# Reading an antibody interface with the advillin HP domain

The target is the HP domain of rat advillin: ESGPKYYPVEVLLKSQDQELPEDVDPTKKENYLSERDFVSVFGITRGQFVSLPGWKQLQLKKEAGLF

The starting antibody Fv, its residues tagged VH or VL (the target's are untagged) and numbered sequentially along each chain: VH: EVQLVESGGGLVQPGGSLRLSCAASGFLFLVHKMNWVRQAPGKGLEWVGEIGGKGHGGTTHYAESVKGRFTISRDDSKNSLYLQMNSLKTEDTAVYYCARFGAVVPVSPGNLHAKAPWGQGTTVTVSS VL: DIVMTQTPLSLSVTPGQPASISCKSSQSLLKEYGEYLLNWVLQKPGQSPQRLIYEASNRASGVPDRFSGSGSGTDFTLKISRVEAEDVGVYYCMQDLGLVTFGQGTKLEIK

The predicted pose of the binder on its target:
Amino acid sequence: ESGPKYYPVEVLLKSQDQELPEDVDPTKKENYLSERDFVSVFGITRGQFVSLPGWKQLQLKKEAGLF
Amino acid sequence: EVQLVESGGGLVQPGGSLRLSCAASGFLFLVHKMNWVRQAPGKGLEWVGEIGGKGHGGTTHYAESVKGRFTISRDDSKNSLYLQMNSLKTEDTAVYYCARFGAVVPVSPGNLHAKAPWGQGTTVTVSS
Amino acid sequence: DIVMTQTPLSLSVTPGQPASISCKSSQSLLKEYGEYLLNWVLQKPGQSPQRLIYEASNRASGVPDRFSGSGSGTDFTLKISRVEAEDVGVYYCMQDLGLVTFGQGTKLEIK
């Protein structure tokens, strides 16, 4: 297995009826977004996101429905 | 480029109905809570209601002044937000805006000029 | 509902002079991690509203640095260090901690 595993945003959303894939850590759902989808969801790159304070990262994840 | 474009305004008699639309582009519509805000002639801004994103089950909330008469819906496949207005009153006369409020990241790519997550507005006139 | 009260409701300012607008909320706007969910919005004549300040003190993208927001708890202030002709319009404070509510607006005019 050679690349990171990515899932569509809809699979990762907090309020979906479907269960998360077993390999998804529900506290780190943003790690399963492709870079394109990450920018689409948060409006910034992964590098920019990780430089934010932890409380801001959590706020953004909760607002998107990914935590 | 983030854009919100309202349509569907017009002249309607008291007691009538009207459906407003808001076409969204330039952002991932389905994750975002969306809002309707109105402005009566010569008056301030008044929040009308909201609808949550897909991750929050699309839950709606309404201002007391419109509860029971207005219904907000969304179609994520069409990037569209709707406001169904029934039992209209003369005091519902206003410009209606759709808007995205949500958190603003401190560092934005240039295409997130967030001053624009308000539409241009569509005018509803309820006249006896 | 959280009531937002702005003062003054009207301001007439000589170009180049400072301006200050107060906004008071009926309850604290503090979110759980120390941010205040208070925004300042400007509606220029004939235009749609635009966001100036979010989370009480952060300027939105493209907003000149002569605009600044401050405050905490229930008391918030928007300051313009040197008013320019392009700053005319109506300024609203807005909270998004609860269901969204706006202040009454402050009309800024050039004297």

All structures and binding effects here are computed estimates that await testing by experiment.

## Design 1

VH leucine 30, resting against the target's Glu10, goes to lysine, and VL glutamate 35, against the target's Trp55, to glutamine. Is this an upgrade or a downgrade? Neither: the prediction is a sideways move, so the start remains the incumbent, the best design so far. VH Lys30 forms a salt bridge with Glu10 and VL Gln35 stays on Trp55. Pairing charges may merely repay the cost of removing their water.

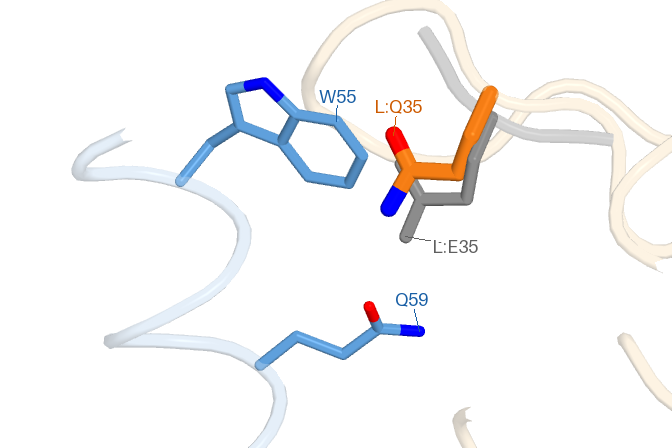
VL glutamate 35 to glutamine, with the old side chain grey, the new orange, and the target's Trp55 and Gln59 blue. The close-ups each come from a single predicted structure, whose polar contacts are dashed; the description keeps to bonds found in a majority of the models.

## Design 2

VH histidine 56 to asparagine accompanies VL glutamate 35 to glutamine, beside Trp55. The histidine touches Gly65 and hydrogen-bonds to the backbone of Lys62 and Glu63. True or false: predicted binding falls below the incumbent's? True. VL Gln35 keeps Trp55, but VH Asn56 makes no lasting contact, perhaps because it lacks histidine's reach.

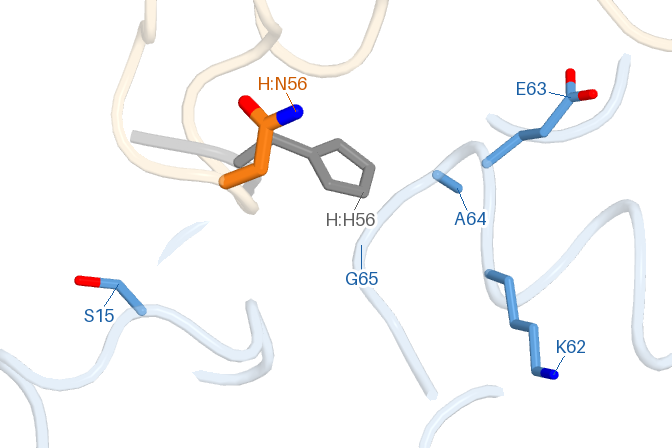
VH histidine 56 to asparagine, with Lys62, Glu63 and Gly65.

## Design 3

The backbone-bonding VH histidine 56 again goes to asparagine, while VL tyrosine 33, lying against Trp55 and Leu58, goes to histidine. How does this alter recognition of the target? It is predicted to worsen. VH Asn56 bonds only to the Glu63 backbone, and VL His33 keeps Trp55 but loses Leu58. Either loss could matter.

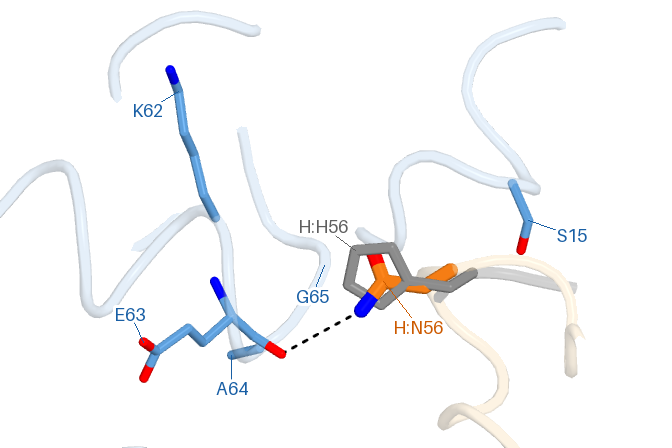
VH histidine 56 to asparagine, with Ser15 and Lys62 through Gly65.

## Design 4

VH leucine 30, on Glu10, goes to lysine, and VL tyrosine 33, on Trp55 and Leu58, to histidine. What happens to the bound state? It is computed to be destabilised. The Glu10 salt bridge forms again, but VL His33 misses Leu58 and VH Leu28 leaves Ser40. The charge pair apparently cannot offset the lost packing.

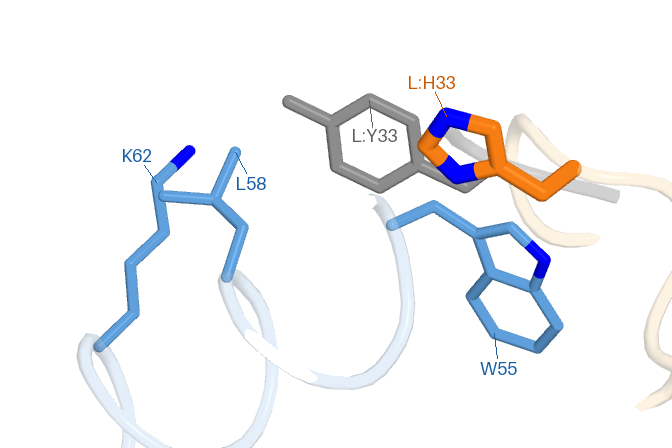
VL tyrosine 33 to histidine, with Trp55, Leu58 and Lys62.

## Design 5

VH glycine 55, which grazes Leu13, Lys14 and Gly65, goes to leucine, and VH histidine 56, bonded to the Lys62 and Glu63 backbone, to alanine. Would you expect this to raise or lower binding? Lower it sharply, the prediction says. No reliable bound arrangement emerges. Crowding at the glycine and removal of histidine's hydrogen bonds are both plausible causes.

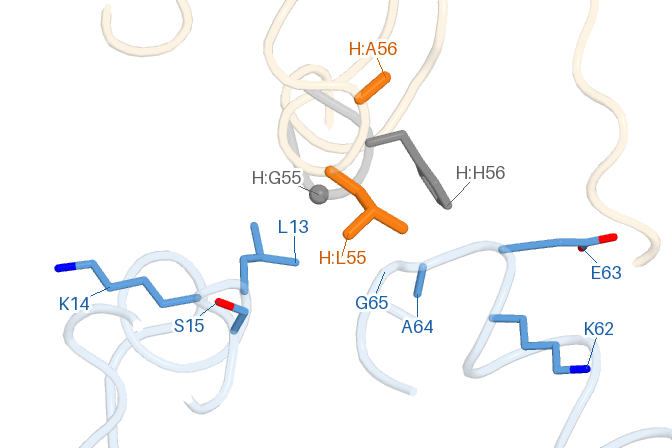
VH glycine 55 to leucine and histidine 56 to alanine, with Leu13 through Ser15 and Lys62 through Gly65.

## Design 6

In CDR-H3, VH valine 105, nestled against Ile44 and Leu60, goes to phenylalanine, and VH proline 109, which has no regular partner, to histidine. If your budget covers only improvements, does this qualify? It doesn't; predicted binding goes down. VH Phe105 adds Phe42 and Gly43, and VH His109 meets Gln48 and Leu52. These gains do not explain the decline, though larger rings might strain the loop.

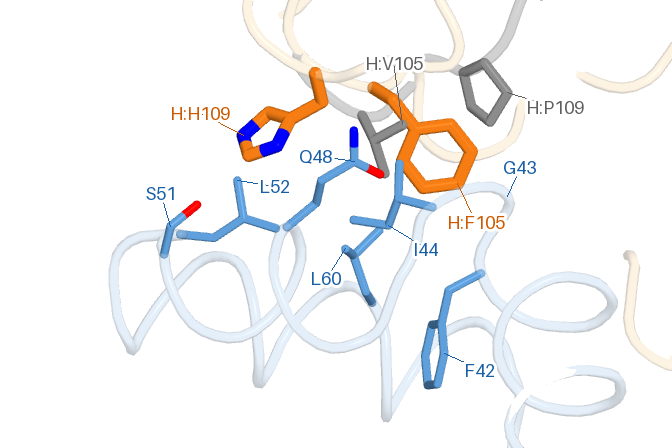
VH valine 105 to phenylalanine and proline 109 to histidine, with Phe42, Ile44, Gln48, Leu52 and Leu60.

## Design 7

VH alanine 103, which touches Gln59 and bonds through its backbone to Glu63, goes to isoleucine, and VL glutamate 35, on Trp55, to glutamine. Upgrade or downgrade? Neither; modelled binding is about level. VH Ile103 adds packing against Glu63, while VL Gln35 only skims Trp55 and Gln59, and VH His56 loses its Glu63 bond. Gains and losses may cancel.

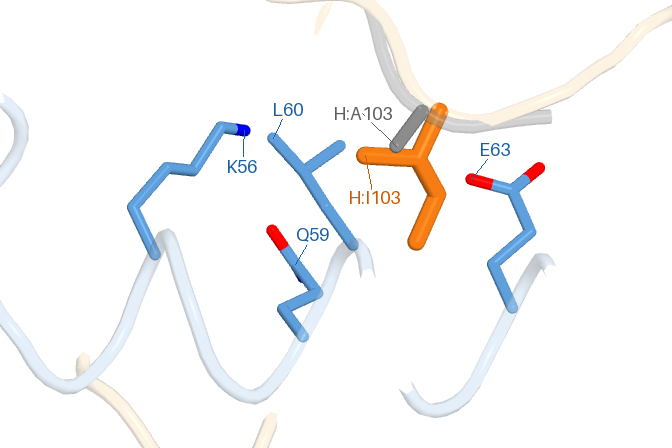
VH alanine 103 to isoleucine, with Gln59, Leu60 and Glu63.

## Design 8

VH glycine 55, lightly touching Leu13, Lys14 and Gly65, goes to asparagine, as does VH leucine 112, which lies on Gly43. True or false: this should bind less well than the incumbent? True, and the predicted drop is large. The binder cannot be placed with confidence. Replacing the glycine is the feature shared with design 5, hinting that CDR-H2 needs its small size or backbone freedom.

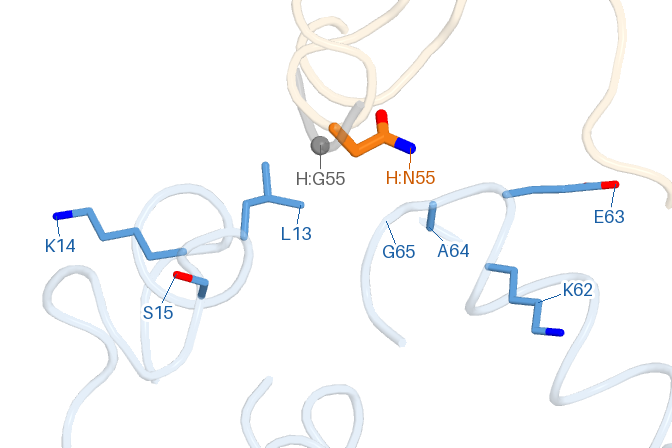
VH glycine 55 to asparagine, with Leu13, Lys14 and Gly65.

## Design 9

VL tyrosine 33 to histidine now joins VL glutamate 35 to glutamine. Both old residues touch Trp55, and the tyrosine also reaches Leu58. How does recognition change? It is predicted to improve, and this design becomes the incumbent. Both new residues keep Trp55, VL Gln35 hydrogen-bonds to Gln59, and VL Glu32 now engages both of those target residues. Neither edit brings a gain in its earlier pairings, so together they may let CDR-L1 settle better against this helix.

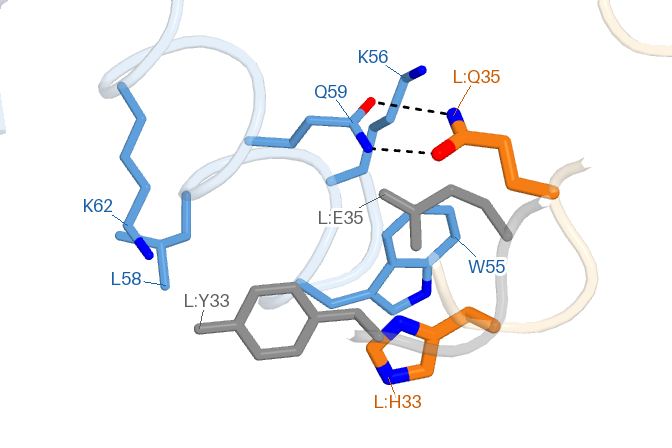
VL tyrosine 33 to histidine and glutamate 35 to glutamine, with Trp55, Leu58 and Gln59.

## Design 10

VH glycine 55, still brushing Leu13, Lys14 and Gly65, goes to leucine, and VL glutamate 32, which touches Trp55 and bonds to Gln59, to histidine. How would you characterise the impact on the bound state? It is greatly destabilised in the prediction, leaving no trustworthy geometry. The glycine is again the likely culprit, although it is never edited alone.

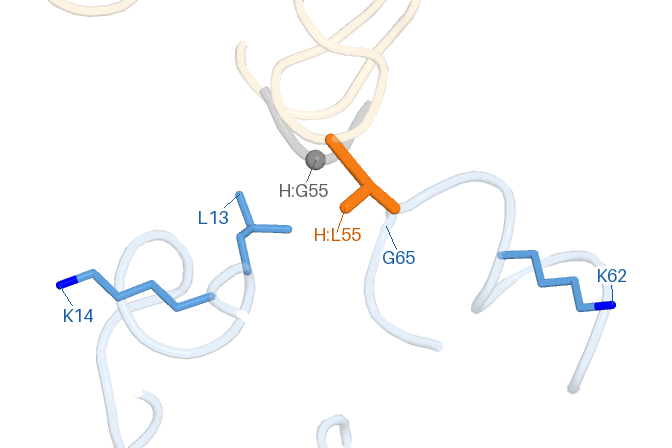
VH glycine 55 to leucine, with Leu13, Lys14, Lys62 and Gly65.

## Design 11

VH leucine 30, now against Glu10 and Leu13, goes to isoleucine, and VH histidine 113, without a stable contact, to phenylalanine. Should binding rise or fall? It is expected to rise, and both edits pass into the incumbent. VH Ile30 keeps Glu10, VH Phe113 settles on Phe42 and Gly43, and VH Leu28 and VH His32 gain bonds to the Ser40 backbone. A nonpolar ring plausibly suits this helix end, though either edit could contribute.

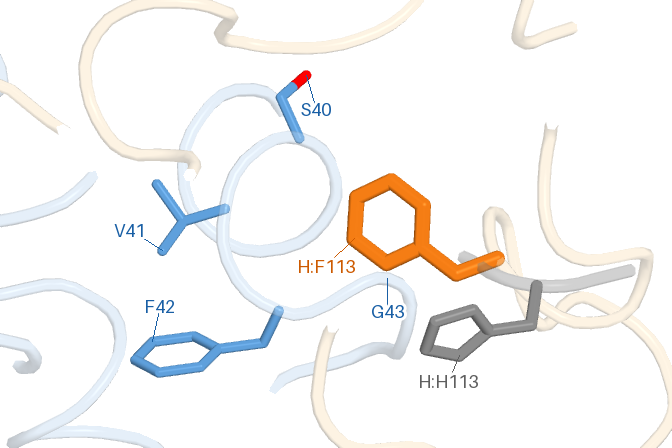
VH histidine 113 to phenylalanine, with Ser40 through Gly43 and the old binder overlaid on the new pose.

## Design 12

VH valine 107, touching Ile44 and Gln48, goes to glutamine, and VH serine 108, with no consistent partner, to glycine. Does this earn a place on a budget reserved for improvements? No; computed binding is flat. VH Gln107 disengages and VH Gly108 just brushes Gln48, while VH Pro106 picks up Leu52. The loop seems able to trade contacts here.

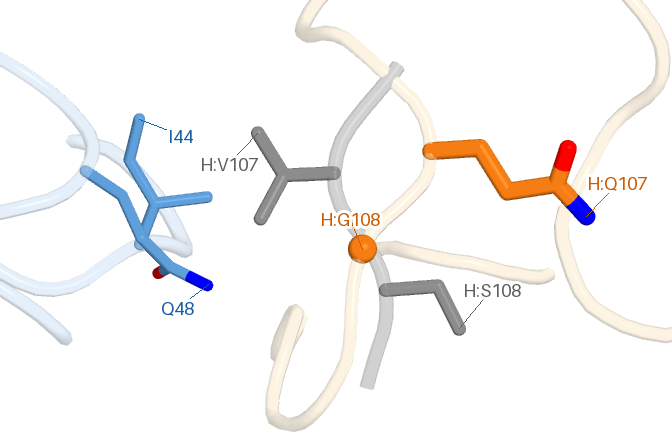
VH valine 107 to glutamine and serine 108 to glycine, with Ile44 and Gln48.

## Design 13

VH histidine 32, which leans on Val41 and bonds to the Ser40 and Val41 backbone, goes to glutamine. VL lysine 31, against Gln59, goes to tyrosine. Is that a step up or down? The predicted move is sideways, and the incumbent stays. VH Gln32 retains the Val41 bond and VL Tyr31 still meets Gln59, so each probably preserves enough of the old role.

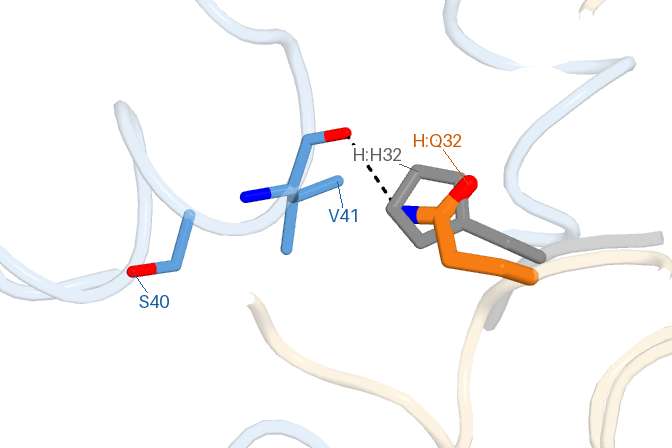
VH histidine 32 to glutamine, with Ser40 and Val41.

## Design 14

VH isoleucine 30, on Glu10, goes to glutamine, and VH valine 31, among Val9, Leu13 and Val41, to histidine. True or false: the binder no longer matches the incumbent? True; it is predicted to bind far less well. The pose is too uncertain to read, but a larger, polar histidine would plausibly fit that greasy patch poorly.

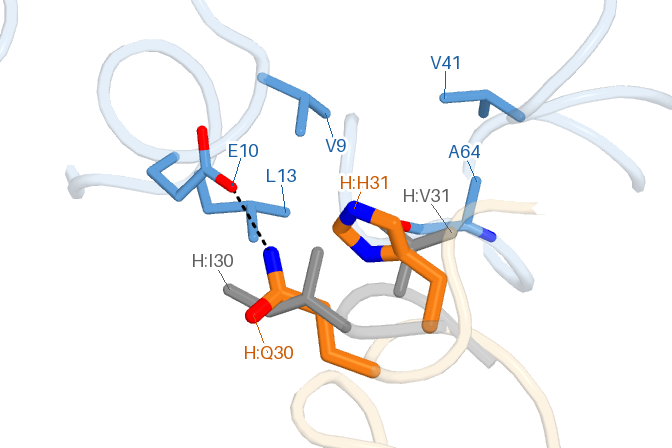
VH isoleucine 30 to glutamine and valine 31 to histidine, with Val9, Glu10, Leu13 and Val41.

## Design 15

VH asparagine 111, beside Ile44, goes to leucine, and VL histidine 33, on Trp55, to tryptophan. What does this do to recognition? Modelled recognition worsens greatly. VH Leu111 adds Gly43 and VL Trp33 adds Leu58 and Gln59, yet VH Leu28 loses Asp37 and its Ser40 bond, and VH Val31 leaves Val41. Extra bulk may shift the binder, although the contacts hardly explain so large a drop.

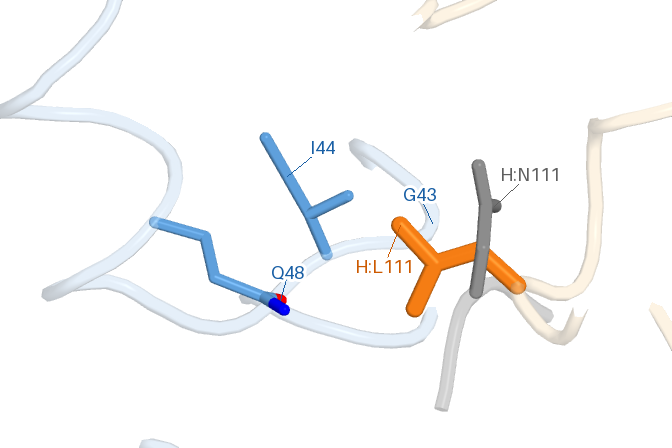
VH asparagine 111 to leucine, with Gly43, Ile44 and Gln48.

## Design 16

VH histidine 32, bonded to the Ser40 and Val41 backbone, goes to isoleucine, and VH valine 104, scarcely reaching Lys56, to glutamine. How does the bound state fare? It is predicted to lose stability. VH Gln104 bonds through its backbone to Lys56, but VH Ile32 loses touch with the target. Unlike the glutamine in design 13, isoleucine has no side-chain hydrogen-bond donor, which may explain the difference.

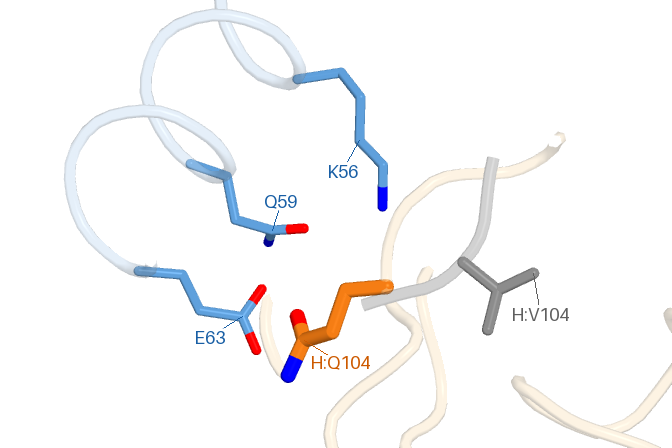
VH valine 104 to glutamine, with Lys56, Gln59 and Glu63.

## Design 17

VH alanine 103, whose backbone bonds to Glu63, goes to lysine, and VH valine 107, on Ile44 and Gln48, to glutamine. Would this raise or lower predicted binding? Raise it, most likely, and the design becomes the incumbent. VH Lys103 keeps the backbone bond, VH Gln107 grazes Lys56, and VH Val104 gains Gln59 and Glu63. Positive charge near Glu63 may help, but no salt bridge appears and neither edit is tested alone.

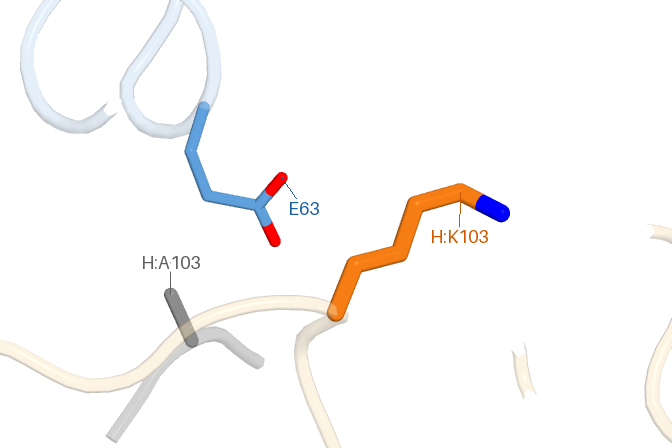
VH alanine 103 to lysine, with Glu63 and the old binder superposed on the new pose.

## Design 18

VH leucine 112, which lies on Gly43 and shares a backbone hydrogen bond with it, goes to lysine. VH phenylalanine 113, covering Val41 through Gly43, goes to tyrosine. If you can fund only gains, does this qualify? No; expected binding declines. VH Tyr113 adds bonds to the Ser40 and Val41 backbone, but VH Lys112 almost lets go of Gly43, and VH Lys54 sits near the like-charged Lys14. Those costs may outweigh the new bonds.

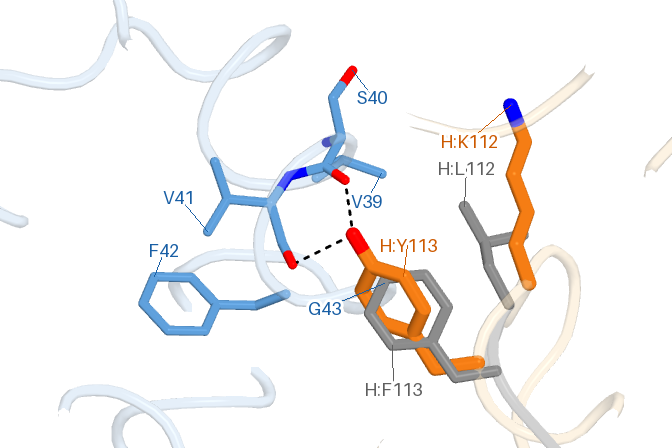
VH leucine 112 to lysine and phenylalanine 113 to tyrosine, with Val39 through Gly43.

## Design 19

VH isoleucine 30, against Glu10 and Leu13, goes to lysine, and VL glutamine 35, bonded to Gln59, to aspartate. Is this an upgrade or a downgrade? A large predicted downgrade. VH Lys30 forms a salt bridge with Glu10 but loses Leu13, while VL Asp35 trades its Gln59 bond for one to Trp55. Lysine is tolerated in design 1, which casts suspicion on the shorter, charged aspartate, though the surrounding design differs.

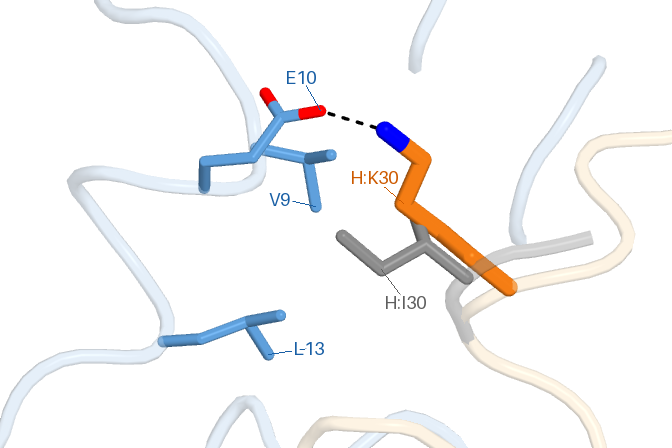
VH isoleucine 30 to lysine, with Val9, Glu10 and Leu13.

## What the predictions favour

Design 17 is the best overall, with far better predicted binding than the start. It carries VL His33 and VL Gln35, along with VH Ile30, VH Lys103, VH Gln107 and VH Phe113.

Its sequence: VH: EVQLVESGGGLVQPGGSLRLSCAASGFLFIVHKMNWVRQAPGKGLEWVGEIGGKGHGGTTHYAESVKGRFTISRDDSKNSLYLQMNSLKTEDTAVYYCARFGKVVPQSPGNLFAKAPWGQGTTVTVSS VL: DIVMTQTPLSLSVTPGQPASISCKSSQSLLKEHGQYLLNWVLQKPGQSPQRLIYEASNRASGVPDRFSGSGSGTDFTLKISRVEAEDVGVYYCMQDLGLVTFGQGTKLEIK

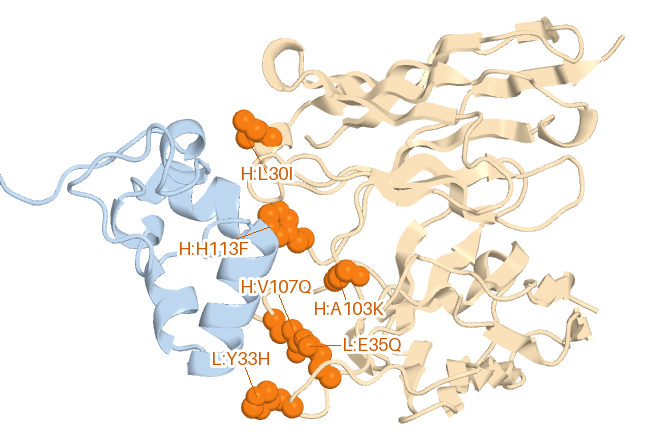
The final complex, with the target pale blue, the binder pale orange and side chains that differ from the start as orange spheres.

Because edits come in pairs, each positional preference is an inference. The predictions favour aliphatic side chains at VH 28, 30 and 31, facing the region around Val9, Leu13 and Val41. They also favour nonpolar cover from VH Leu112 and VH Phe113 around Gly43, with VH Pro106 against Ile44 and Leu60.

Exposed target backbone appears to want hydrogen-bond donors: histidine at VH 56 for Lys62 and Glu63, and histidine or glutamine at VH 32 near Val41. Along the helix bearing Trp55 and Gln59, the favoured combination is VL His33 with VL Gln35, supported by VL Glu32, while the backbones of VH Lys103 and VH Val105 bond to Glu63 and Lys56.

The predictions argue most consistently against replacing VH Gly55. They also disfavour designs with bulky rings at VH 105 or tryptophan at VL 33, polar residues at VH 31 or 112, or aspartate at VL 35. On this target, a new salt bridge or extra packing seems a poor reason to disturb contacts that already fit.